The target was a barstar (barnase inhibitor) domain-containing protein, possibly just one domain of it: MALALTIDGSTVHDIASLYVELDRVFMPDEDWRLGESLDALDDLLYGGFGVLHGQDDVHVTWADHAVSRAALGAETTRAWYQAKLDRPEVYASGLAERALAALDAGTGPTYFDLVLEVFAGHPELRLTLA

The starting binder was a nanobody (VHH): EVQLVESGGGLVQAGGSLRLSCAASGFDSDFYYMGWYRQAPGKQRVVVASISMLLRRRYSNSVKGRFTISRDNAKNTVYLQMNSLKPEDTAVYYCAKLEISGGGTVWLEATYWGQGTQVTVSS

Co-folded model of the target and the binder:
Amino acid sequence: MALALTIDGSTVHDIASLYVELDRVFMPDEDWRLGESLDALDDLLYGGFGVLHGQDDVHVTWADHAVSRAALGAETTRAWYQAKLDRPEVYASGLAERALAALDAGTGPTYFDLVLEVFAGHPELRLTLA
Amino acid sequence: EVQLVESGGGLVQAGGSLRLSCAASGFDSDFYYMGWYRQAPGKQRVVVASISMLLRRRYSNSVKGRFTISRDNAKNTVYLQMNSLKPEDTAVYYCAKLEISGGGTVWLEATYWGQGTQVTVSS
């Protein structure tokens, strides 16, 4: 029997609200929260905890994904990489600098694209954009 | 124009090592999943390893612990370090650029391939 989950894309307005929605969908019975990072998302999708634990046939629908895509678009992504550059003692700057240049050129991945790449790295979980 | 050129293949004794290189041109490989695939004689082409733009690495069970995928940003090159080689690793190895599918369902799809490099492991 397949597990069916829905991400309500209309609730995603920035990176913080993305992780609120991910907590709601994937971790409703947990007493802790995901960190706001792509690594935390990757760990979640590995299926060691939350609703994915013990599941081998999972279908996720990202409803109203266009709202999420716009909210996690170039502007949000630019701010995210710029914050990394503003803290060089914490983050190496090379990839962030190239990513910002690619965003300026209209060719770079947005935060939404990076989220999709994390999902795509877990092929046992089917993600559909609606 | 996207091009992927593999090199570093050859004949090696069992237990030995090889390092394969995939030189990319026409795009910045740091922004894409890149993968190594192999095709043994009479078999279908299968994934061996992949690396995401966030440096997350994945390996097939048959190569875990023996192979390492990596990239060199300055050279726009992806590597496959192959250690403890076995005769069953004998194959043509292909580098691939992976892209997110364009449809409603999200998956990674190999959209560009190199010409391949032969690896032969003798017993």
């Amino acid at each position: 029997m397949a597990l069916a989950l829905t991400i309500d894309g209309s609730t995603v307005h920035d990176i913080a609200s993305l992780y609120v929605e991910l907590d709601r969908v994937f971790m409703p019975d947990e007493d802790w929260r995901l960190g706001e990072s792509l690594d935390a998302l990757d760990d979640l999708l590995y299926g060691g905890f939350g609703v994915l634990h013990g599941q081998d046939d999972v279908h996720v629908t990202w409803a109203d994904h266009a709202v999420s895509r716009a909210a996690l678009g170039a502007e949000t992504t630019r701010a995210w990489y710029q914050a990394k550059l503003d803290r060089p003692e914490v983050y190496a700057s090379g990839l962030a600098e190239r990513a910002l240049a690619a965003l300026d050129a209209g060719t770079g991945p947005t935060y939404f694209d990076l989220v999709l790449e994390v999902f795509a790295g877990h092929p046992e979980l089917r993600l559909t954009l609606a | 124009e996207v091009q992927l050129v593999e090199s570093g293949g050859g004949l090696v004794q069992a237990g030995g090592s090889l390092r394969l290189s995939c030189a990319a041109s026409g795009f910045d490989s740091d922004f894409y999943y890149m993968g190594w695939y192999r095709q043994a004689p009479g078999k279908q082409r299968v994934v061996v390893a992949s690396i995401s733009m966030l440096l997350r690495r994945r390996y097939s069970n048959s190569v875990k612990g023996r192979f390492t995928i990596s990239r060199d940003n300055a050279k726009n090159t992806v590597y496959l370090q192959m250690n403890s080689l076995k005769p069953e690793d004998t194959a043509v190895y292909y580098c691939a650029k992976l892209e997110i599918s364009g449809g409603g369902t999200v998956w990674l799809e190999a959209t560009y391939w190199g010409q391949g490099t032969q690896v032969t492991v003798s017993s």

The site spanned several target helices and a strand. In the binder's CDR1, F31 lay among target L95, R98, A99, A102 and P109, while D28 and D30 paired with target R98. CDR2 placed M53 and L54 against target leucines, and R56 and R58 at an acidic patch around target D42. CDR3 covered target L116, E117 and A120 and ran along the strand at L127 and L129.

Numbering is sequential along each chain, with no antibody scheme applied. All structures and outcomes here were computed, not measured.

## Variant 1: G102T

Carrying G102T, the modelled complex appeared about as stable as the baseline, meaning the best design so far, here the starting one. This CDR3 glycine had no consistent target contact. Threonine reached target L129, but binder G104 lost its backbone hydrogen bond to that same residue, so the changes may have cancelled. Glycine stayed.

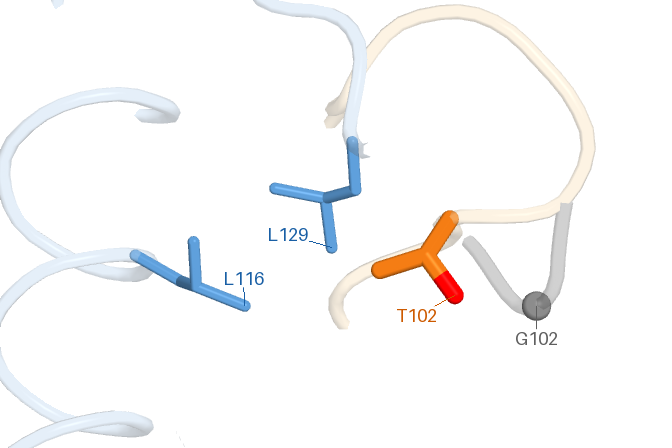
G102T beside target L116 and L129, with the old side chain gray, the new one orange and target residues blue. These views use one predicted model apiece and draw its polar contacts as dashes; the text counts only contacts that most of the models share.

## Variant 2: D30E

For D30E, the predicted call was no real difference. In CDR1, aspartate had rested against target R98 and formed a salt bridge with it. The longer glutamate kept the bridge and leaned on target L95 instead, while binder D28 lost its own bridge to R98. That looked like an even trade, and D30 was retained.

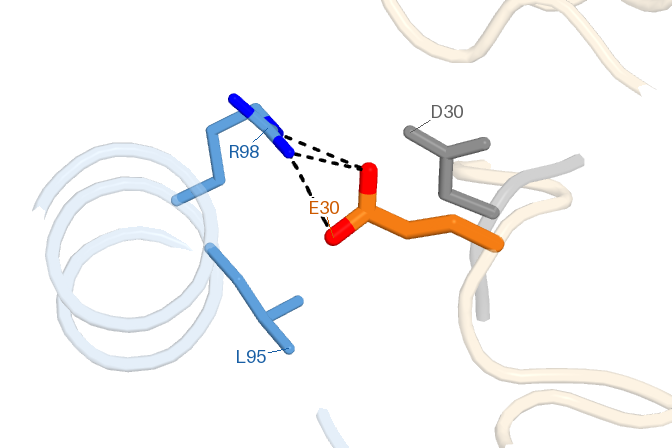
D30E with target L95 and R98.

## Variant 3: M53K

With M53K, affinity was predicted to fall sharply. This CDR2 methionine had lain against target L114 and E117, and the lysine variant could not be placed reliably. A nearby glutamate makes lysine look attractive, but the cost of burying a charge beside leucine probably outweighed any pairing.

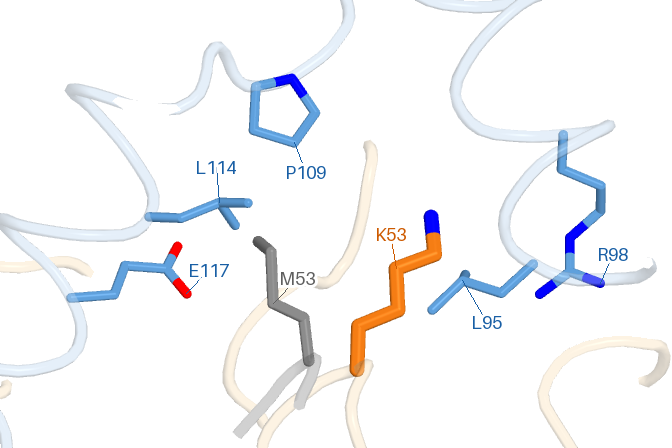
M53K laid onto the earlier design's pose, with target L95, R98, P109, L114 and E117.

## Variant 4: L108Y

Compared with the baseline, the binder carrying L108Y showed a loss of predicted affinity. The CDR3 leucine had touched target A120. Tyrosine kept that contact, spread onto target E117 and G121, and hydrogen-bonded to the E117 backbone. However, binder Y33 lost its packing against E117, suggesting that the ring gained its contacts at a neighbor's expense.

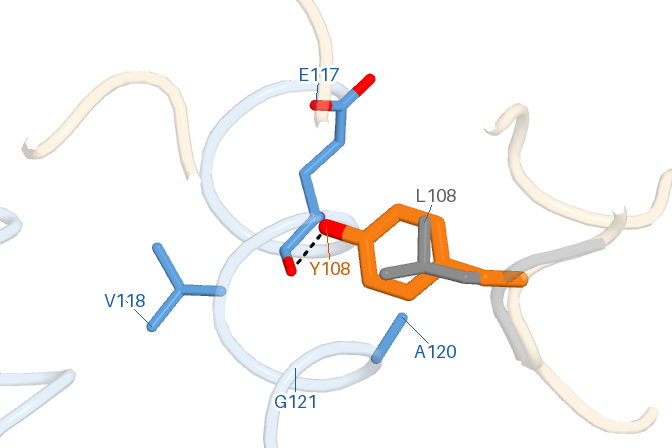
L108Y next to target E117, V118, A120 and G121.

## Variant 5: G104P

The G104P variant was a keeper, predicted to bind better, and became the baseline. Both glycine and proline at this CDR3 position made a backbone hydrogen bond with target L129, so no new contact explained the gain. Proline restricts the backbone while its carbonyl can still accept a hydrogen bond. It plausibly held the loop in a shape suited to the target strand.

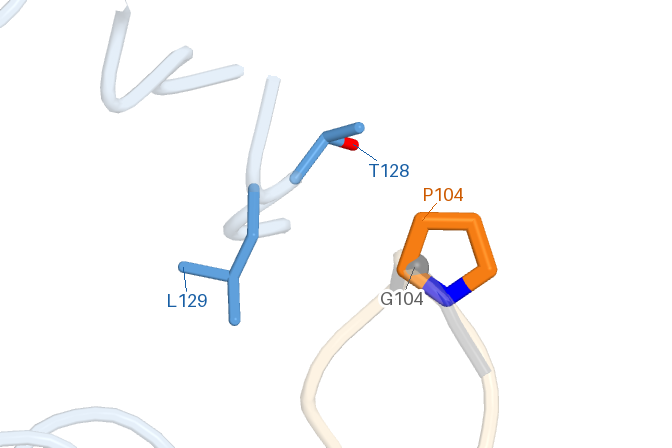
G104P alongside target T128 and L129.

## Variant 6: F31N

Carrying F31N, the modelled complex appeared far less stable than the baseline. The CDR1 phenylalanine had nestled among target L95, R98, A99 and P109, and with asparagine no dependable binding arrangement emerged. A small polar amide was probably a poor replacement for a ring covering this largely nonpolar surface.

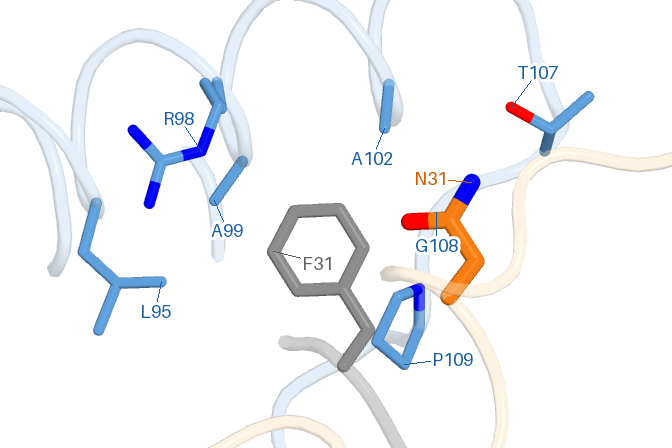
F31N amid target L95, R98, A99, A102, T107, G108 and P109.

## Variant 7: I100V

With I100V, affinity was predicted to increase, and the substitution joined G104P in the baseline. Valine, one carbon smaller, kept this CDR3 position against target L116 and E117. Elsewhere, binder L54 gained contact with target D42, and binder V106 lost contact with target L116. The smaller branched side chain may have seated more comfortably on the helix, though the contacts alone did not settle why.

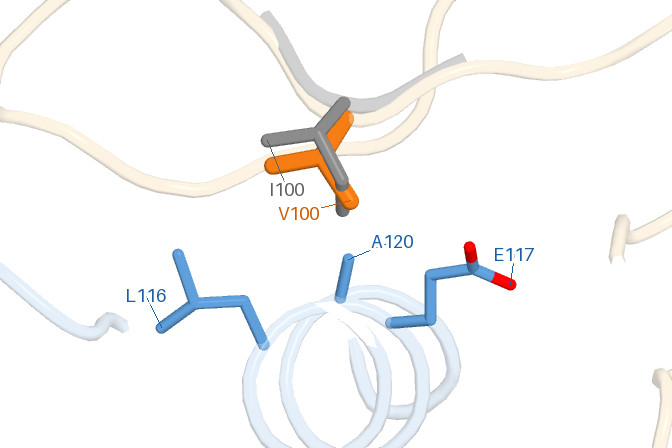
I100V facing target L116, E117 and A120.

## Variant 8: R56T

Relative to the baseline, the binder carrying R56T lost predicted affinity. This CDR2 arginine had formed salt bridges with target D39, D42 and D43. Threonine hydrogen-bonded to D42 and touched target Y46, but a short neutral side chain apparently could not replace a positive charge reaching across the acidic cluster.

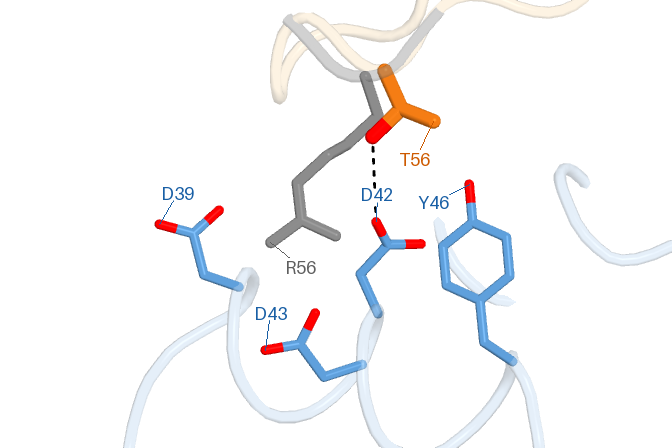
R56T with target D39, D42, D43 and Y46.

## Variant 9: L108I

For L108I, the predicted call was far worse. Leucine had sat against target A120, whereas isoleucine only grazed it. Binder R58 gained packing against target G121, and binder L54 lost its contact with target D42. Together with the tyrosine result, this suggested that shape mattered at this CDR3 position: isoleucine matches leucine in size, but branches closer to the backbone.

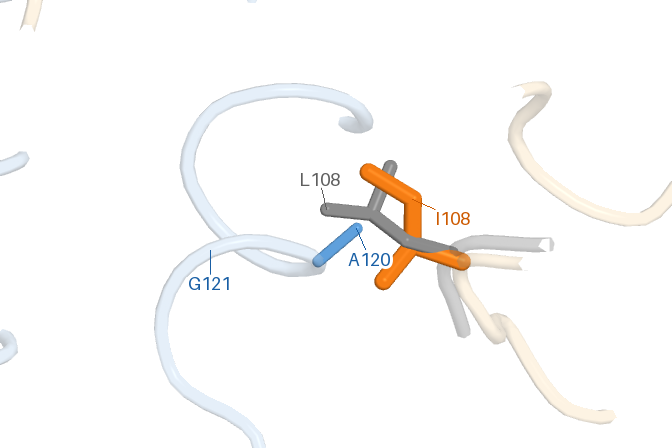
L108I near target A120 and G121.

## Variant 10: M53Y

The M53Y variant was one to drop, with much weaker binding predicted. Methionine's contacts with target L114 and E117 gave way to glancing ones with L95 and A99, and the binder shifted. Binder F31, Y33 and L54 lost their contacts with target L95, G121 and D42, respectively. Taken with lysine, the rigid ring suggested that this spot suited a side chain both flexible and nonpolar.

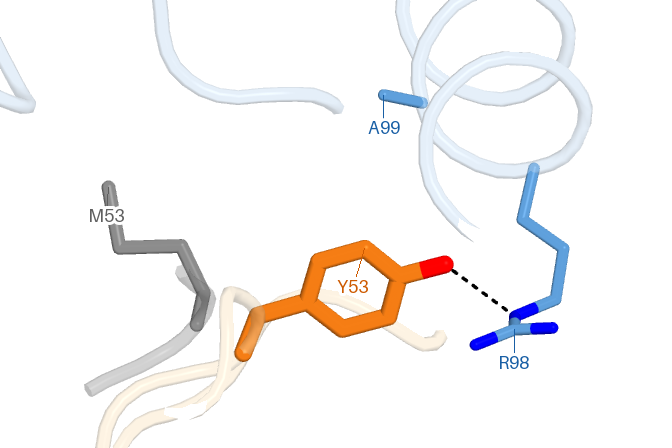
M53Y with target R98 and A99, the old binder laid onto the new pose.

## Variant 11: R58L

Carrying R58L, the modelled complex appeared much less stable. In the current baseline, this CDR2 arginine hydrogen-bonded to the backbone of target G121 and paired with target E124. Leucine can do neither and found no lasting contact. The binder moved, its Y33 stopped packing against target E117, and its R56 traded the bridge to target D39 and packing against D42 for contact with Y46.

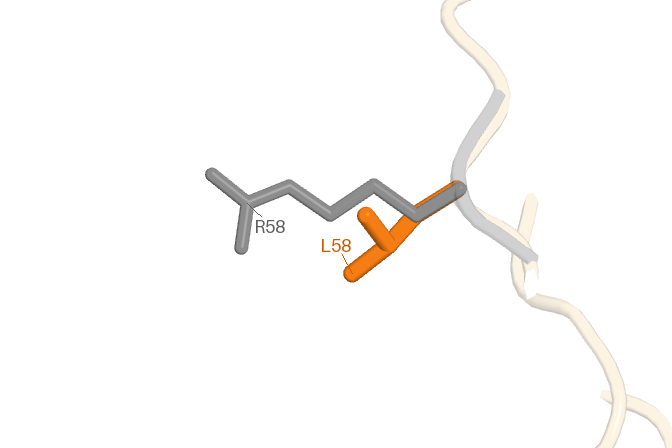
R58L, the old binder laid onto the new pose, with no target residue close enough to draw.

## Variant 12: R58F

For R58F, the computed call was far worse. Arginine's links to target G121 and E124 had no clear successors, since the variant's placement was uncertain. Phenylalanine offers bulk and a flat face but no charge or side-chain hydrogen bond donor, so size alone seemed insufficient here.

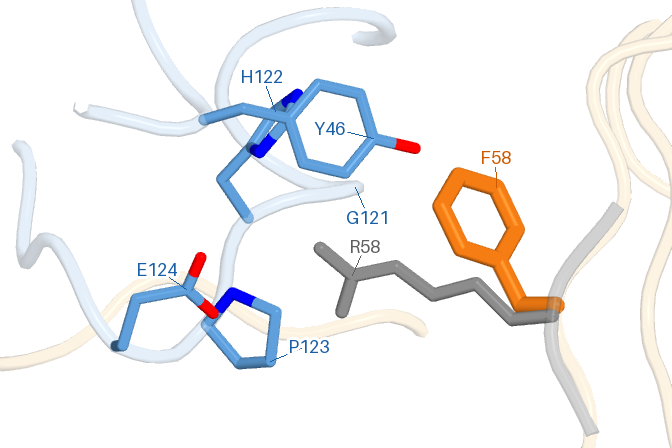
R58F laid onto the earlier design's pose, with target Y46, G121, H122, P123 and E124.

## Variant 13: V100M

With V100M, affinity was expected to drop steeply. Methionine kept valine's contacts with target L116 and E117 and added A120. Binder F31 also reached target A102, and binder R58 settled against target G121 and H122, while binder L54 left target D42. These mostly added contacts did not explain the loss. Since valine had also beaten isoleucine, the position may simply have suited a compact residue.

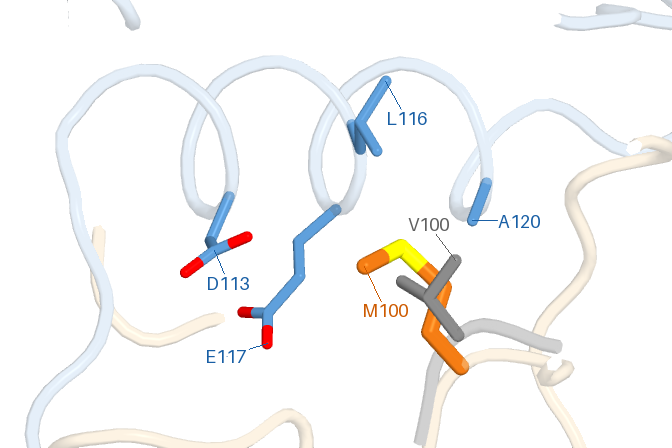
V100M beside target D113, L116, E117 and A120.

## Variant 14: P104W

Compared with the baseline, the binder carrying P104W showed a large loss of predicted affinity. Proline had supported the backbone hydrogen bond to target L129, and tryptophan yielded no trustworthy model of the complex. Because flexible glycine had been workable here, lost rigidity was unlikely to be the whole story. The bulky indole may have been incompatible with the loop's fit against the strand.

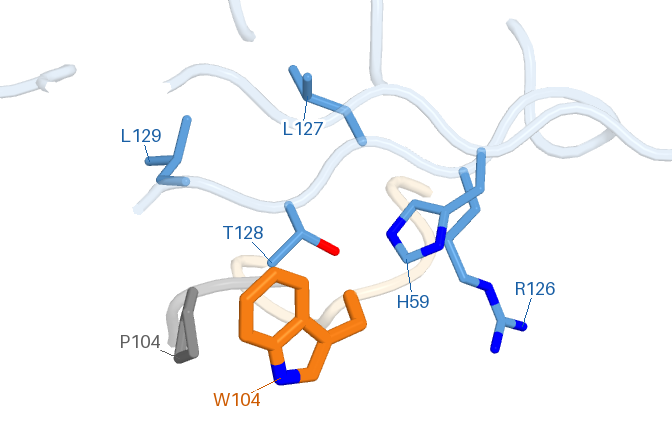
P104W laid onto the earlier design's pose, with target H59, R126, L127, T128 and L129.

## Variant 15: R58V

The R58V variant was dropped, being predicted to bind far worse. Valine lost arginine's interactions with target G121 and E124 and formed nothing stable in their place. As with leucine, the binder shifted, and its R56 gained target Y46 while losing the D39 bridge and packing against D42. All three hydrophobic replacements pointed to R58's polar contacts helping to orient CDR2.

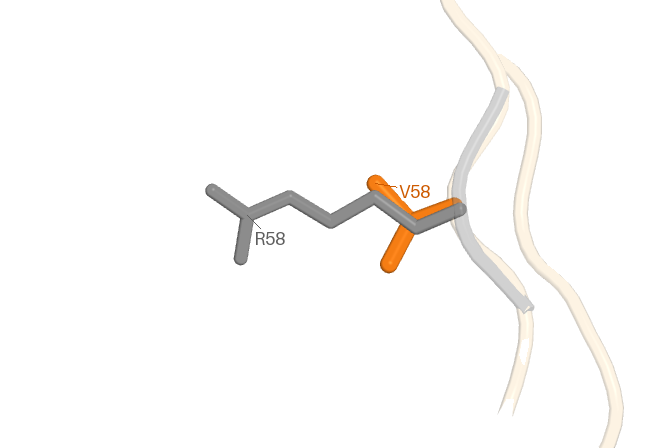
R58V, the old binder laid onto the new pose, with no target residue near enough to show.

## Variant 16: Y32Q

Carrying Y32Q, the modelled complex appeared far less stable than the baseline. This CDR1 tyrosine had only brushed target T107 and E117, yet the glutamine variant could not be positioned with confidence. Such light contacts did not account for the result. The ring may have supported the binder's own loops, including neighboring F31 and Y33.

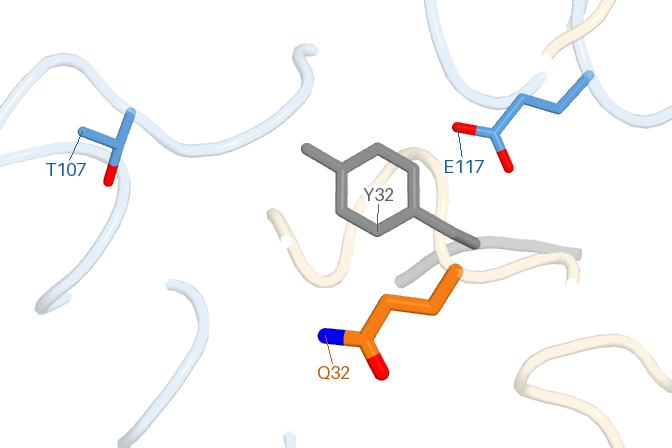
Y32Q laid onto the earlier design's pose, with target T107 and E117.

## Variant 17: F31V

For F31V, the predicted call was much worse. Phenylalanine had covered target L95, A99 and P109, and valine left the binding geometry unresolved. Since nonpolar valine and polar asparagine both fared badly, hydrophobicity alone was probably not enough, and the patch seemed to need the ring's reach and breadth.

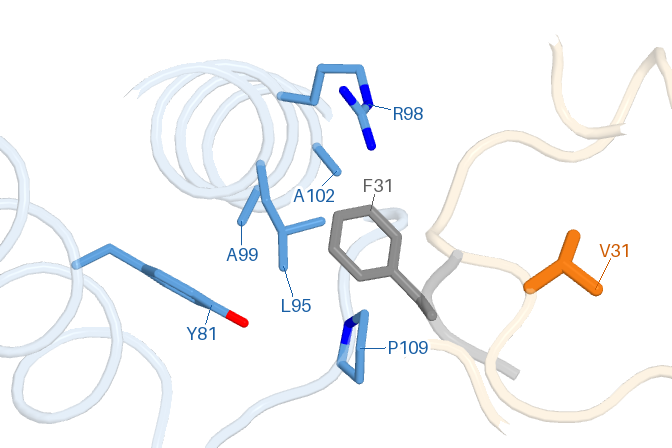
F31V laid onto the earlier design's pose, with target Y81, L95, R98, A99, A102 and P109.

## Variant 18: L54H

With L54H, affinity was predicted to decrease greatly. This CDR2 leucine had lain against target L38, D39 and D42, and histidine gave no convincing arrangement on the target. Despite the nearby acids, the position probably called for aliphatic packing against L38, which a flat, polar and often uncharged imidazole would supply poorly.

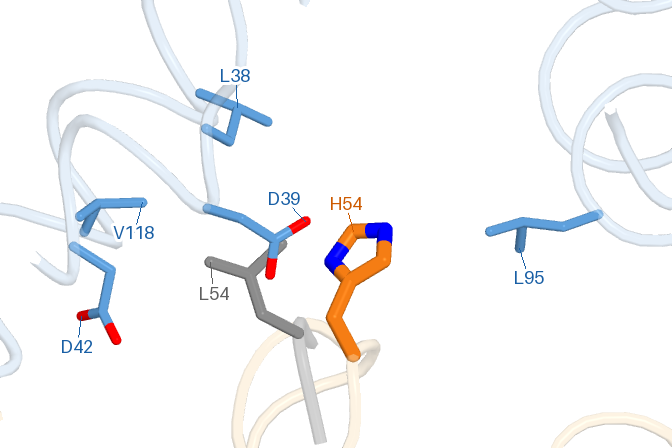
L54H laid onto the earlier design's pose, with target L38, D39, D42, L95 and V118.

## The final design and what the target favored

The best design carried I100V and G104P, both in CDR3. It was predicted to bind far better than the start, with moderate confidence in the modelled interface.

Its sequence was: EVQLVESGGGLVQAGGSLRLSCAASGFDSDFYYMGWYRQAPGKQRVVVASISMLLRRRYSNSVKGRFTISRDNAKNTVYLQMNSLKPEDTAVYYCAKLEVSGGPTVWLEATYWGQGTQVTVSS

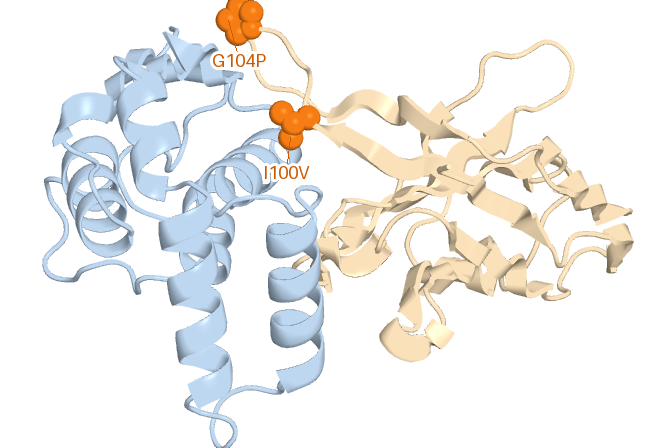
The whole final complex, with the target pale blue, the binder pale orange and the side chains changed by I100V and G104P as orange spheres.

In CDR1, the predictions favored an aromatic F31 over target L95, A99 and P109, with tyrosine kept at binder position 32 despite its slight contact. Acidic residues faced target R98, and either aspartate or glutamate served at binder position 30.

In CDR2, they favored flexible, nonpolar M53 against target L114 and E117, and aliphatic L54 against target L38. Arginine was preferred at binder position 56, for target D39, D42 and D43, and at 58, for target E124 and the G121 backbone.

In CDR3, they favored compact V100 against target L116 and E117, and L108 against target A120. Binder P104 and V106 made backbone hydrogen bonds to target L129 and L127, respectively, although V106 was never varied.

On these predictions, the things to avoid were removing either arginine's charge, putting polar groups into the nonpolar contacts, replacing the rings at binder positions 31 and 32, adding bulk at 53, 100, 104 or 108, and moving the branch at 108. Extra contacts were an unreliable guide: both predicted gains came from substitutions that kept their existing target contacts and probably improved the loop's fit.